The target is a bacterial NADPH-dependent FMN reductase-like domain-containing protein.

Target sequence: MKITVISYSLTGNNQALASSLATELSAKLIKITEFKTRTTTTIMLDVLFDRTPQVSPKADALGKNDLVVFVGPVWMGHVATPLRAYLNYIKAKPSPYAFVSISGGSDGANPKLAGELKKRTGQTPVALIDLHVADLLSAGPKRDRDSISAYRLTNGDVKQFTDTILGDLWKVVEKPAVVNV

Starting minibinder sequence: SGFNKFDMKAFLYLKKYSPRFKDPKMKKEFKELKKLYKILKKDKDNGIDDKESEEIFKKYIKLLIKIFKALMQG

Predicted starting complex, target first:
Amino acid sequence: MKITVISYSLTGNNQALASSLATELSAKLIKITEFKTRTTTTIMLDVLFDRTPQVSPKADALGKNDLVVFVGPVWMGHVATPLRAYLNYIKAKPSPYAFVSISGGSDGANPKLAGELKKRTGQTPVALIDLHVADLLSAGPKRDRDSISAYRLTNGDVKQFTDTILGDLWKVVEKPAVVNV
Amino acid sequence: SGFNKFDMKAFLYLKKYSPRFKDPKMKKEFKELKKLYKILKKDKDNGIDDKESEEIFKKYIKLLIKIFKALMQG
């Protein structure tokens, strides 16, 4: 079974999840980068004007896969803009895919995310896992914007989320990479 | 440069999205941004571009970027 994990990360949390998932799935990892260092202003331009930034590697690096696992943030209820090129590629060259995200969550759930993914790829993801830092901190003494923004996943967080994500992926994957007999 | 269409579009986008803010600090910051926006819009409409208006614009931009940055994590 050929699995590719596609990652984008601004603060590092999504990269930590993506790296762990790629290891556990024995998957190829494609880390999306941009030609120019992102500033808040450049991200604002892409969000406000619905732009798809140029990314490296180019989306044709994806090729054919039995499963593609996207791992990246959700910004203001929408897929982070650097992921758009690869989602558009899936529309042109269909593969089953999952979408995994850890974001801040100060703005709550993302009810339009599934619809956006279907519009961009032409298909519903086989799994959609939308995690929030705010939910990790909900039982803590301090749950505010600064604590959420500063939070970095611990090794324990990454392991717990990886195990949960793999459990969800296993239920829907016809050829699980983790099962070797 | 001064208060322009990009700065106004960014505010209007946040205003549309602002009902989803749950963080008390974010709510307070957006209320302050809204106050600064109203002053800058009034100054622009009246052709006012003095030192006070420029200082308000600097506060506005700093706060606008701070709020957007908090919404774009991961």
């Amino acid at each position: 079974m050929k699995i590719t994990v596609i990652s984008y990360s601004l603060t590092g949390n999504n990269q930590a999840l993506a790296s762990s998932l790629a290891t556990e799935l024995s998957a190829k990892l494609i880390k999306i980068t941009e030609f120019k260092t992102r500033t808040t202003t450049t991200i604002m331009l892409d969000v406000l004007f619905d732009r798809t930034p140029q990314v490296s590697p180019k989306a044709d690096a994806l090729g054919k896969n039995d499963l593609v696992v996207f791992v990246g943030p959700v910004w203001m209820g929408h897929v982070a803009t650097p992921l758009r090129a690869y989602l558009n590629y899936i529309k042109a060259k269909p593969s089953p895919y999952a979408f995994v995200s850890i974001s801040g969550g100060s703005d709550g759930a993302n009810p339009k995310l599934a619809g956006e993914l279907k519009k961009r790829t032409g298909q519903t993801p086989v799994a959609l896992i939308d995690l929030h830092v705010a939910d990790l901190l909900s039982a803590g003494p301090k749950r505010d914007r600064d604590s959420i923004s500063a939070y970095r996943l611990t090794n324990g967080d990454v392991k717990q989320f990886t195990d949960t994500i793999l459990g969800d992926l296993w239920k829907v994957v016809e050829k699980p990479a983790v099962v070797n007999v | 440069s001064g208060f322009n269409k990009f700065d106004m579009k960014a505010f209007l986008y946040l205003k549309k999205y602002s009902p989803r803010f749950k963080d008390p600090k974010m709510k307070k910051e957006f209320k302050e941004l809204k106050k600064l926006y109203k002053i800058l819009k009034k100054d622009k409409d009246n052709g006012i571009d003095d030192k006070e208006s420029e200082e308000i614009f600097k506060k506005y931009i700093k706060l606008l970027i701070k709020i957007f940055k908090a919404l774009m994590q991961g």

All structures and binding outcomes described here are computational predictions rather than measurements.

## Candidate 1: A10I

With A10I, in the binder's first helix, predicted binding is unchanged. Alanine only grazes target M44 and L48, whereas isoleucine rests against target L45. Nearby, binder F6 loses its contacts with target M44 and L48, so the larger side chain may simply trade one hydrophobic contact for another. The starting design remains the current lead.

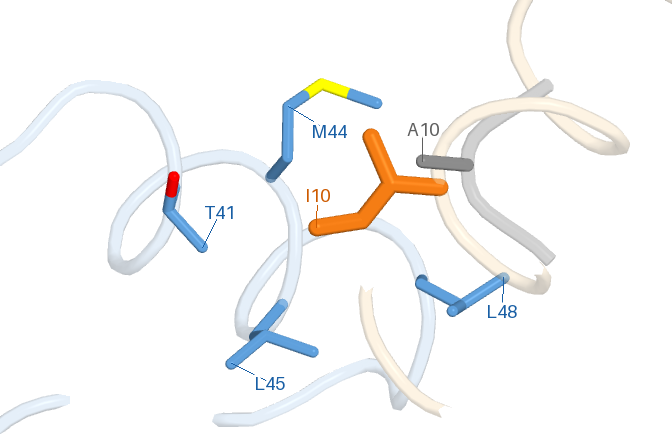
A10I beside target M44, L45 and L48, with the old side chain in gray, the new one in orange and target residues in blue. Here and below, any dashes link polar atoms that lie close in one sampled model; the text follows the consensus of the predictions, so the two can differ.

## Candidate 2: F6M

Substituting F6M in the first helix leaves the modelled interaction about as strong as before. Phenylalanine spans a hydrophobic patch formed by target M44, L45, L48 and F49. Methionine reaches only L45 and F49, while binder K9 gains a hydrogen bond to the backbone of target L48. A flexible nonpolar side chain seems adequate here, but the substitution is not kept.

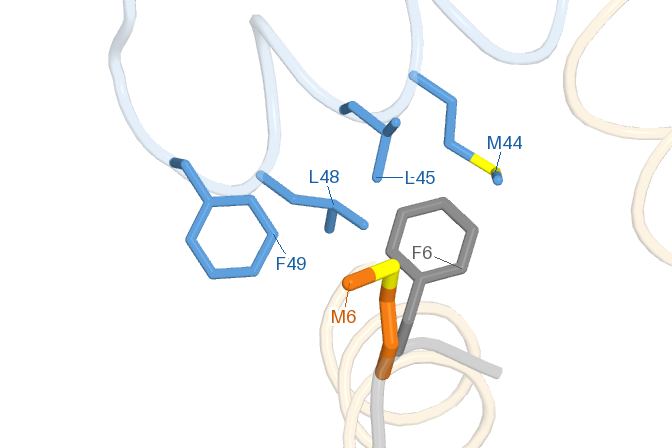
F6M with target M44, L45, L48 and F49.

## Candidate 3: Q73K

Q73K, in the binder's C-terminal loop, is predicted to impair binding. Glutamine lies against target S149, and its backbone forms a hydrogen bond with target W75. The lysine variant yields no reliable bound structure, so its contacts cannot be compared. A longer, positively charged side chain may be hard to accommodate where the tail runs close to the target. Q73 stays.

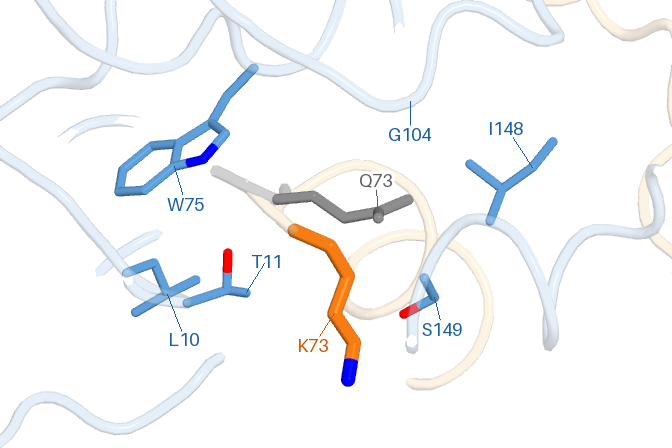
Q73K with surrounding target residues, including W75, G104 and S149.

## Candidate 4: M72I

The M72I candidate, altered in the same loop, outperforms the current lead in silico. Methionine contacts target I43 and W75; isoleucine retains both and adds T40. Next door, binder L71 gains a backbone-to-backbone hydrogen bond with target M76. Isoleucine branches at its β-carbon and is less flexible than methionine, so it plausibly fills this hydrophobic site while steadying the adjoining backbone. This candidate becomes the current lead.

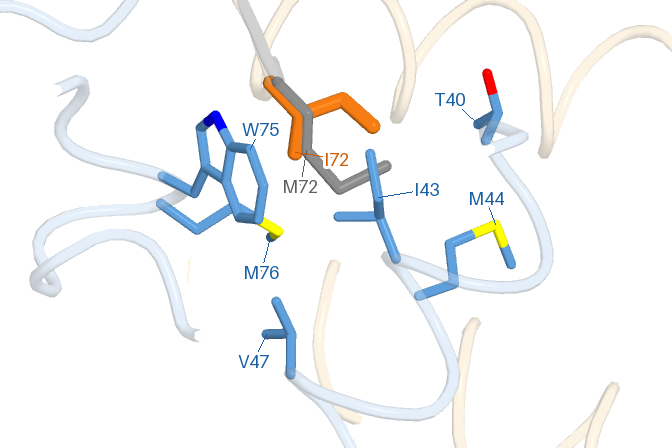
M72I among target T40, I43, W75 and M76.

## Candidate 5: K66Q and F68K

When K66Q and F68K are made together in the third helix, predicted binding is sharply reduced. In the current lead, binder K66 lies against the similarly charged target R145, and binder F68 nestles against target M44 and M76. The variant cannot be placed on the target with confidence. Removing a repulsive charge should be harmless in principle, so putting lysine between two methionines is the likelier problem, although the pair does not separate the effects. Both are discarded.

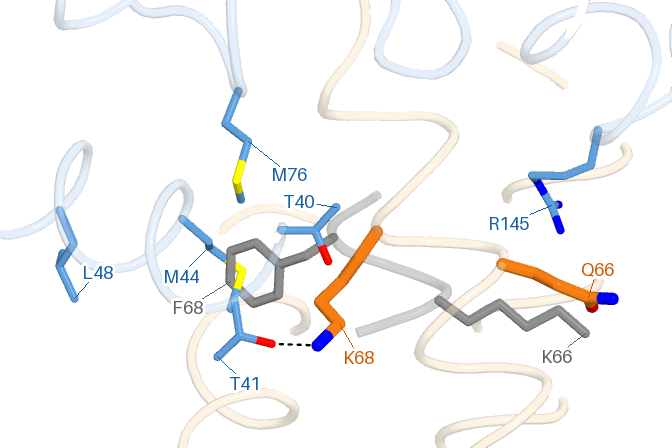
K66Q and F68K with target residues including M44, M76 and R145.

## Candidate 6: I65V

I65V, in the third helix, performs on a par with the current lead in silico. Isoleucine and valine both contact target T40. Both are nonpolar and β-branched, and the extra carbon of isoleucine apparently contributes little in this setting. I65 is retained.

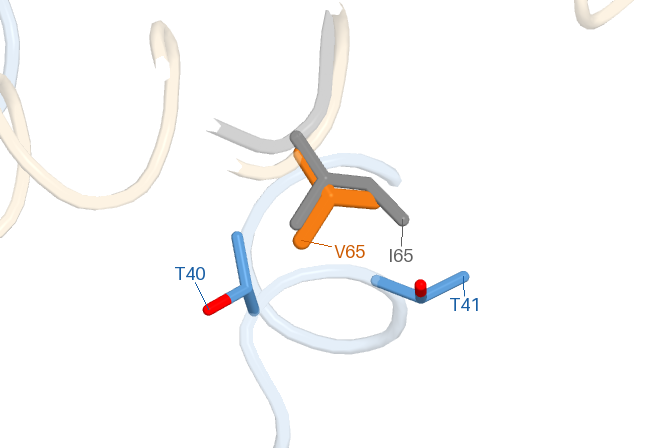
I65V beside target T40 and T41.

## Candidate 7: R20Q and I72L

The modelled interaction gets weaker with R20Q in the first helix and I72L in the terminal loop. Binder R20 donates hydrogen bonds to target N110 and to the backbone of target D107 and A109, whereas the shorter glutamine only brushes D107 and A109. Leucine at 72 keeps target I43 and W75 but loses T40, as well as the neighboring backbone bond between binder L71 and target M76. Binder Y17 also loses its bond to the backbone of target G77.

Leucine thus reproduces the contacts of the earlier methionine, which suggests that shape matters at 72 as well as hydrophobicity. Either substitution could account for the decline, and neither is kept.

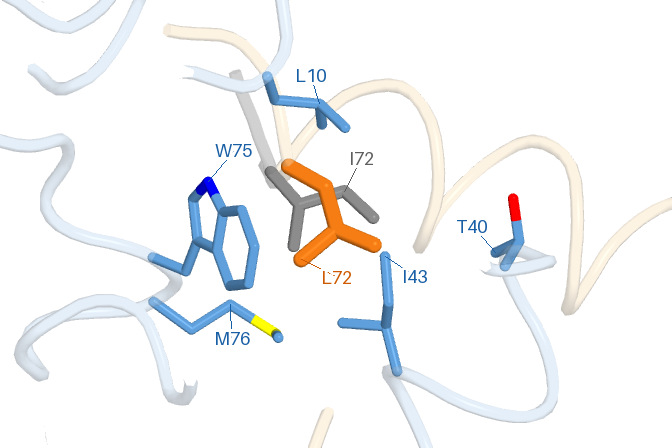
I72L with target T40, I43, W75 and M76.

## Candidate 8: G74N

Predicted binding holds steady after G74N at the binder's C-terminus. The glycine backbone forms hydrogen bonds with target S9, L10, T11 and N14. Asparagine preserves these, adds a hydrogen bond to target N13 and touches target I102 and S103. Elsewhere, binder Y17, R20 and K22 lose hydrogen bonds to the target backbone, which may offset the additions. The current lead keeps G74.

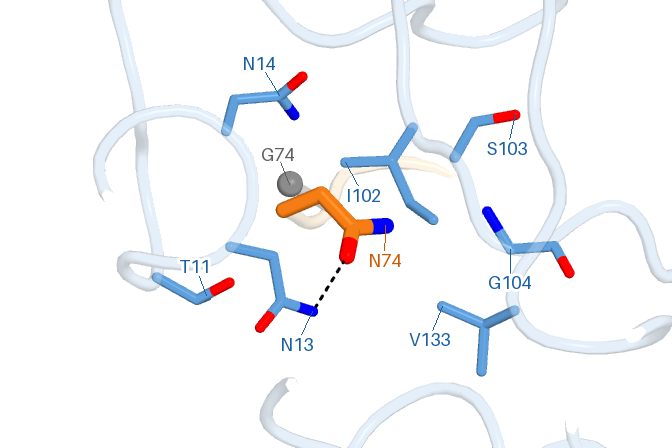
G74N near target N13, N14, I102 and S103.

## Candidate 9: Y13F

Y13F, in the first helix, is predicted to improve binding greatly. Tyrosine contacts target V47, L48 and M76, and phenylalanine keeps L48 and M76. New contacts appear between binder I65 and target M44, binder I72 and target M76, and binder Q73 and target G104. Meanwhile, binder Y17, R20 and K22 lose hydrogen bonds to the target backbone.

The tyrosine hydroxyl has no hydrogen-bond partner on the target, and burying an unpaired polar group is costly. Removing it probably lets the ring and the surrounding nonpolar residues settle more snugly. This candidate takes over as the current lead.

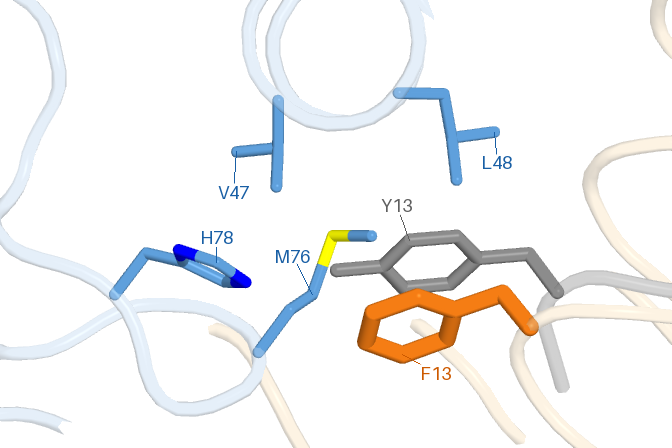
Y13F with target V47, L48, M76 and H78.

## Candidate 10: E29A

E29A, in the second helix, makes no appreciable difference to predicted binding. Glutamate forms a salt bridge with target R145, while alanine has no lasting contact with the target. Binder K66 and A70 also disengage from R145, and binder R20 gains contact with target D107. The salt bridge may be worth little because water competes effectively for exposed charges. The substitution is not adopted.

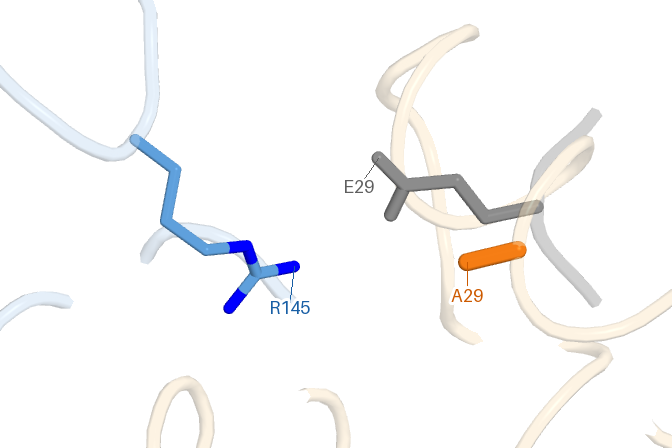
E29A opposite target R145.

## Candidate 11: K5L and I61F

With K5L in the first helix and I61F in the third, the modelled interaction gets stronger. Neither original residue touches the target consistently. The new leucine just reaches target F49 and the phenylalanine just reaches target T41, while binder F6 loses contact with target F49 and binder L71 with target D107. These small shifts do not explain the gain, and neither substitution can be credited alone. Both enter the current lead.

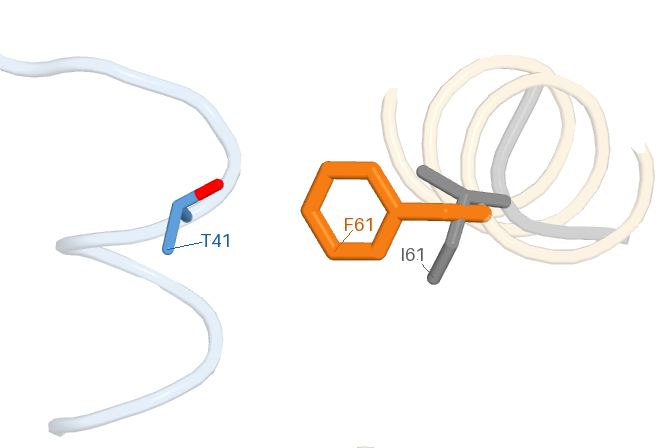
I61F beside target T41.

## Candidate 12: A10E and F68L

Combining A10E in the first helix with F68L in the third gives a candidate that underperforms by a wide margin in silico. Binder A10 sits at the edge of target M44 and L48, and binder F68 bridges target M44 and M76. No dependable complex emerges for the variant. Glutamate would bring a charge to a nonpolar patch that tolerated isoleucine, and leucine may be too small to replace the ring. Both candidates lacking F68 fare poorly, but each carries a second substitution, so its importance remains an inference. The pair is dropped.

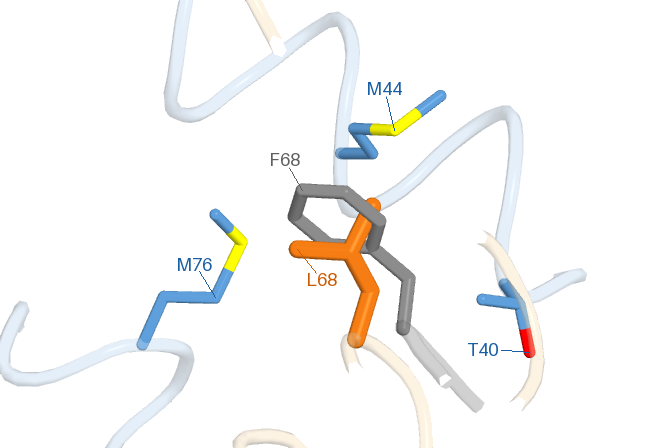
F68L with target T40, M44 and M76.

## Candidate 13: F57Y and G74N

Predicted binding is unchanged by F57Y, in the third helix, together with G74N. Position 57 makes no sustained target contact with either ring. The terminal asparagine again preserves the backbone bonds, here to target S9, L10 and N14, and adds a bond to N13 and contacts with I102 and S103. As before, a richer set of contacts brings no net advantage. The current lead stands.

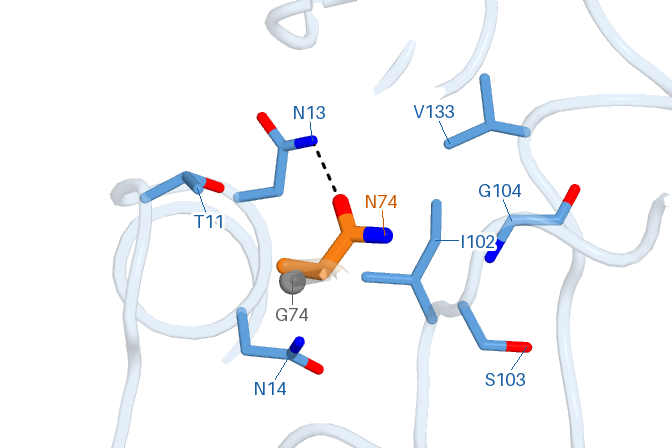
G74N with target T11, N13, N14, I102 and S103.

## Candidate 14: E29N

The E29N candidate roughly matches the current lead in silico. Asparagine gives up the salt bridge to target R145 and finds no stable partner of its own, while binder F13 gains contact with target H78. The agreement with E29A strengthens the inference that this charge pair is dispensable. E29 nevertheless stays, since replacing it offers no gain.

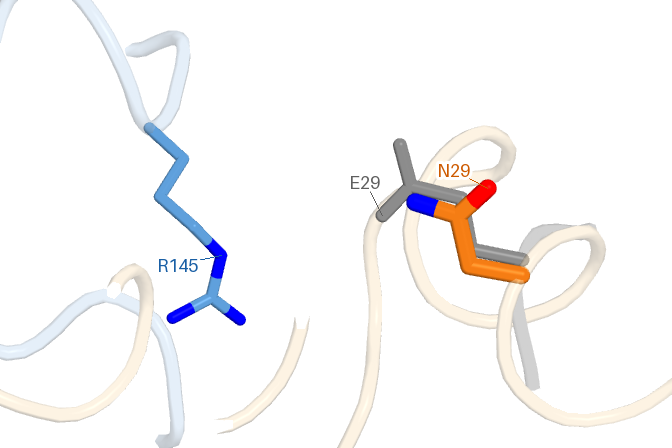
E29N facing target R145.

## Candidate 15: K9W

K9W, in the first helix, is predicted to impair binding severely. Lysine lies across target L48 and F49, presumably using the hydrocarbon part of its side chain, whereas tryptophan contacts only F49. Farther away, binder I65 loses target M44 and binder I72 loses target M76, both contacts that arrived with Y13F. The bulky, rigid indole may push the binder out of its close fit, despite being more hydrophobic. K9 is retained.

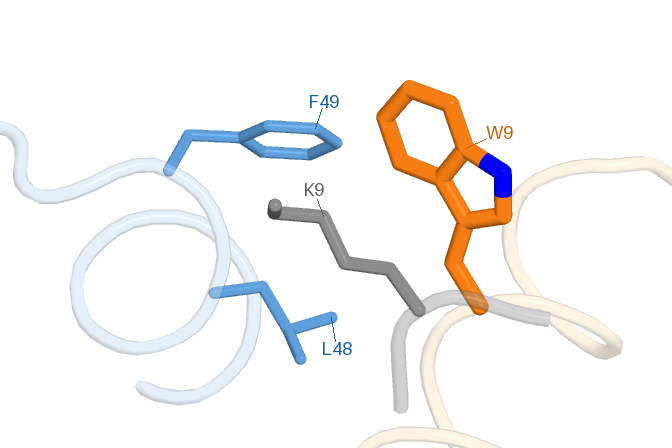
K9W beside target L48 and F49.

## Candidate 16: F13V

With F13V in the first helix, predicted binding is reduced. Phenylalanine reaches both target L48 and M76, but valine reaches only L48. Target M76 also loses its contact with binder I72 and its backbone bond with binder L71, and hydrogen bonds gained elsewhere do not compensate. Taken with the tyrosine result, this suggests that position 13 needs a side chain that is both large and nonpolar. F13 stays.

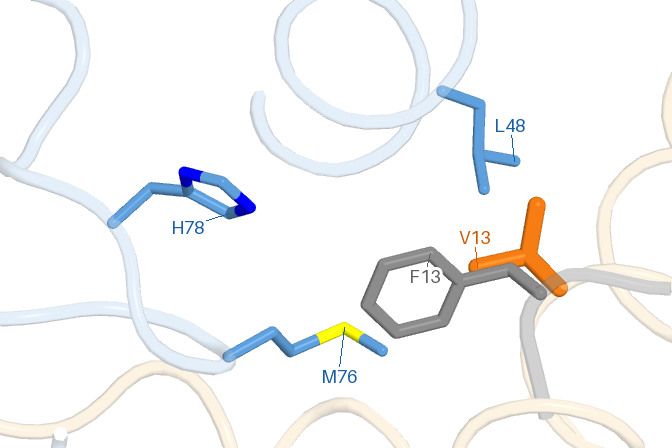
F13V with target L48, M76 and H78.

## The resulting design

The best design is candidate 11, which carries K5L, Y13F, I61F and M72I. It far outperforms the starting design in silico, and its interface is predicted with confidence.

Final sequence: SGFNLFDMKAFLFLKKYSPRFKDPKMKKEFKELKKLYKILKKDKDNGIDDKESEEIFKKYFKLLIKIFKALIQG

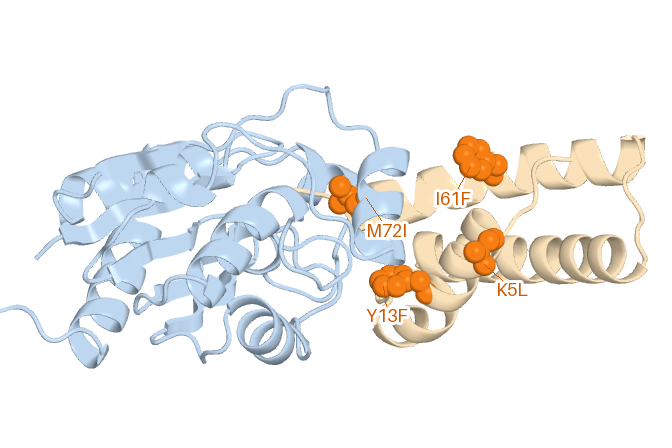
The final complex, with the target in pale blue, the binder in pale orange and side chains that differ from the start as orange spheres.

## What the target asks of a binder

The predictions favor close nonpolar packing around target M44, L48 and M76. The best-supported choices are a ring without a hydroxyl at binder position 13 and β-branched isoleucine at 72, against target T40, I43, W75 and M76. Phenylalanine at 68 also appears important, and slender lysine suits position 9. The hydrophobic pair L5 and F61 is favored at the rim, for unclear reasons.

Polar contacts flank this core. Binder Y17 and R20 engage the target loop from D107 to N110, and the backbone of binder residues 71, 73 and 74 bonds to target M76, W75, S9, L10 and N14. The models tolerate conservative or nonpolar alternatives at 6, 10 and 65, asparagine at 74 and loss of the salt bridge at 29.

They disfavor tryptophan at 9, tyrosine or valine at 13 and lysine at 73. Paired substitutions also warn, less decisively, against charge at 10 or 68, leucine at 68 or 72, and shortening R20.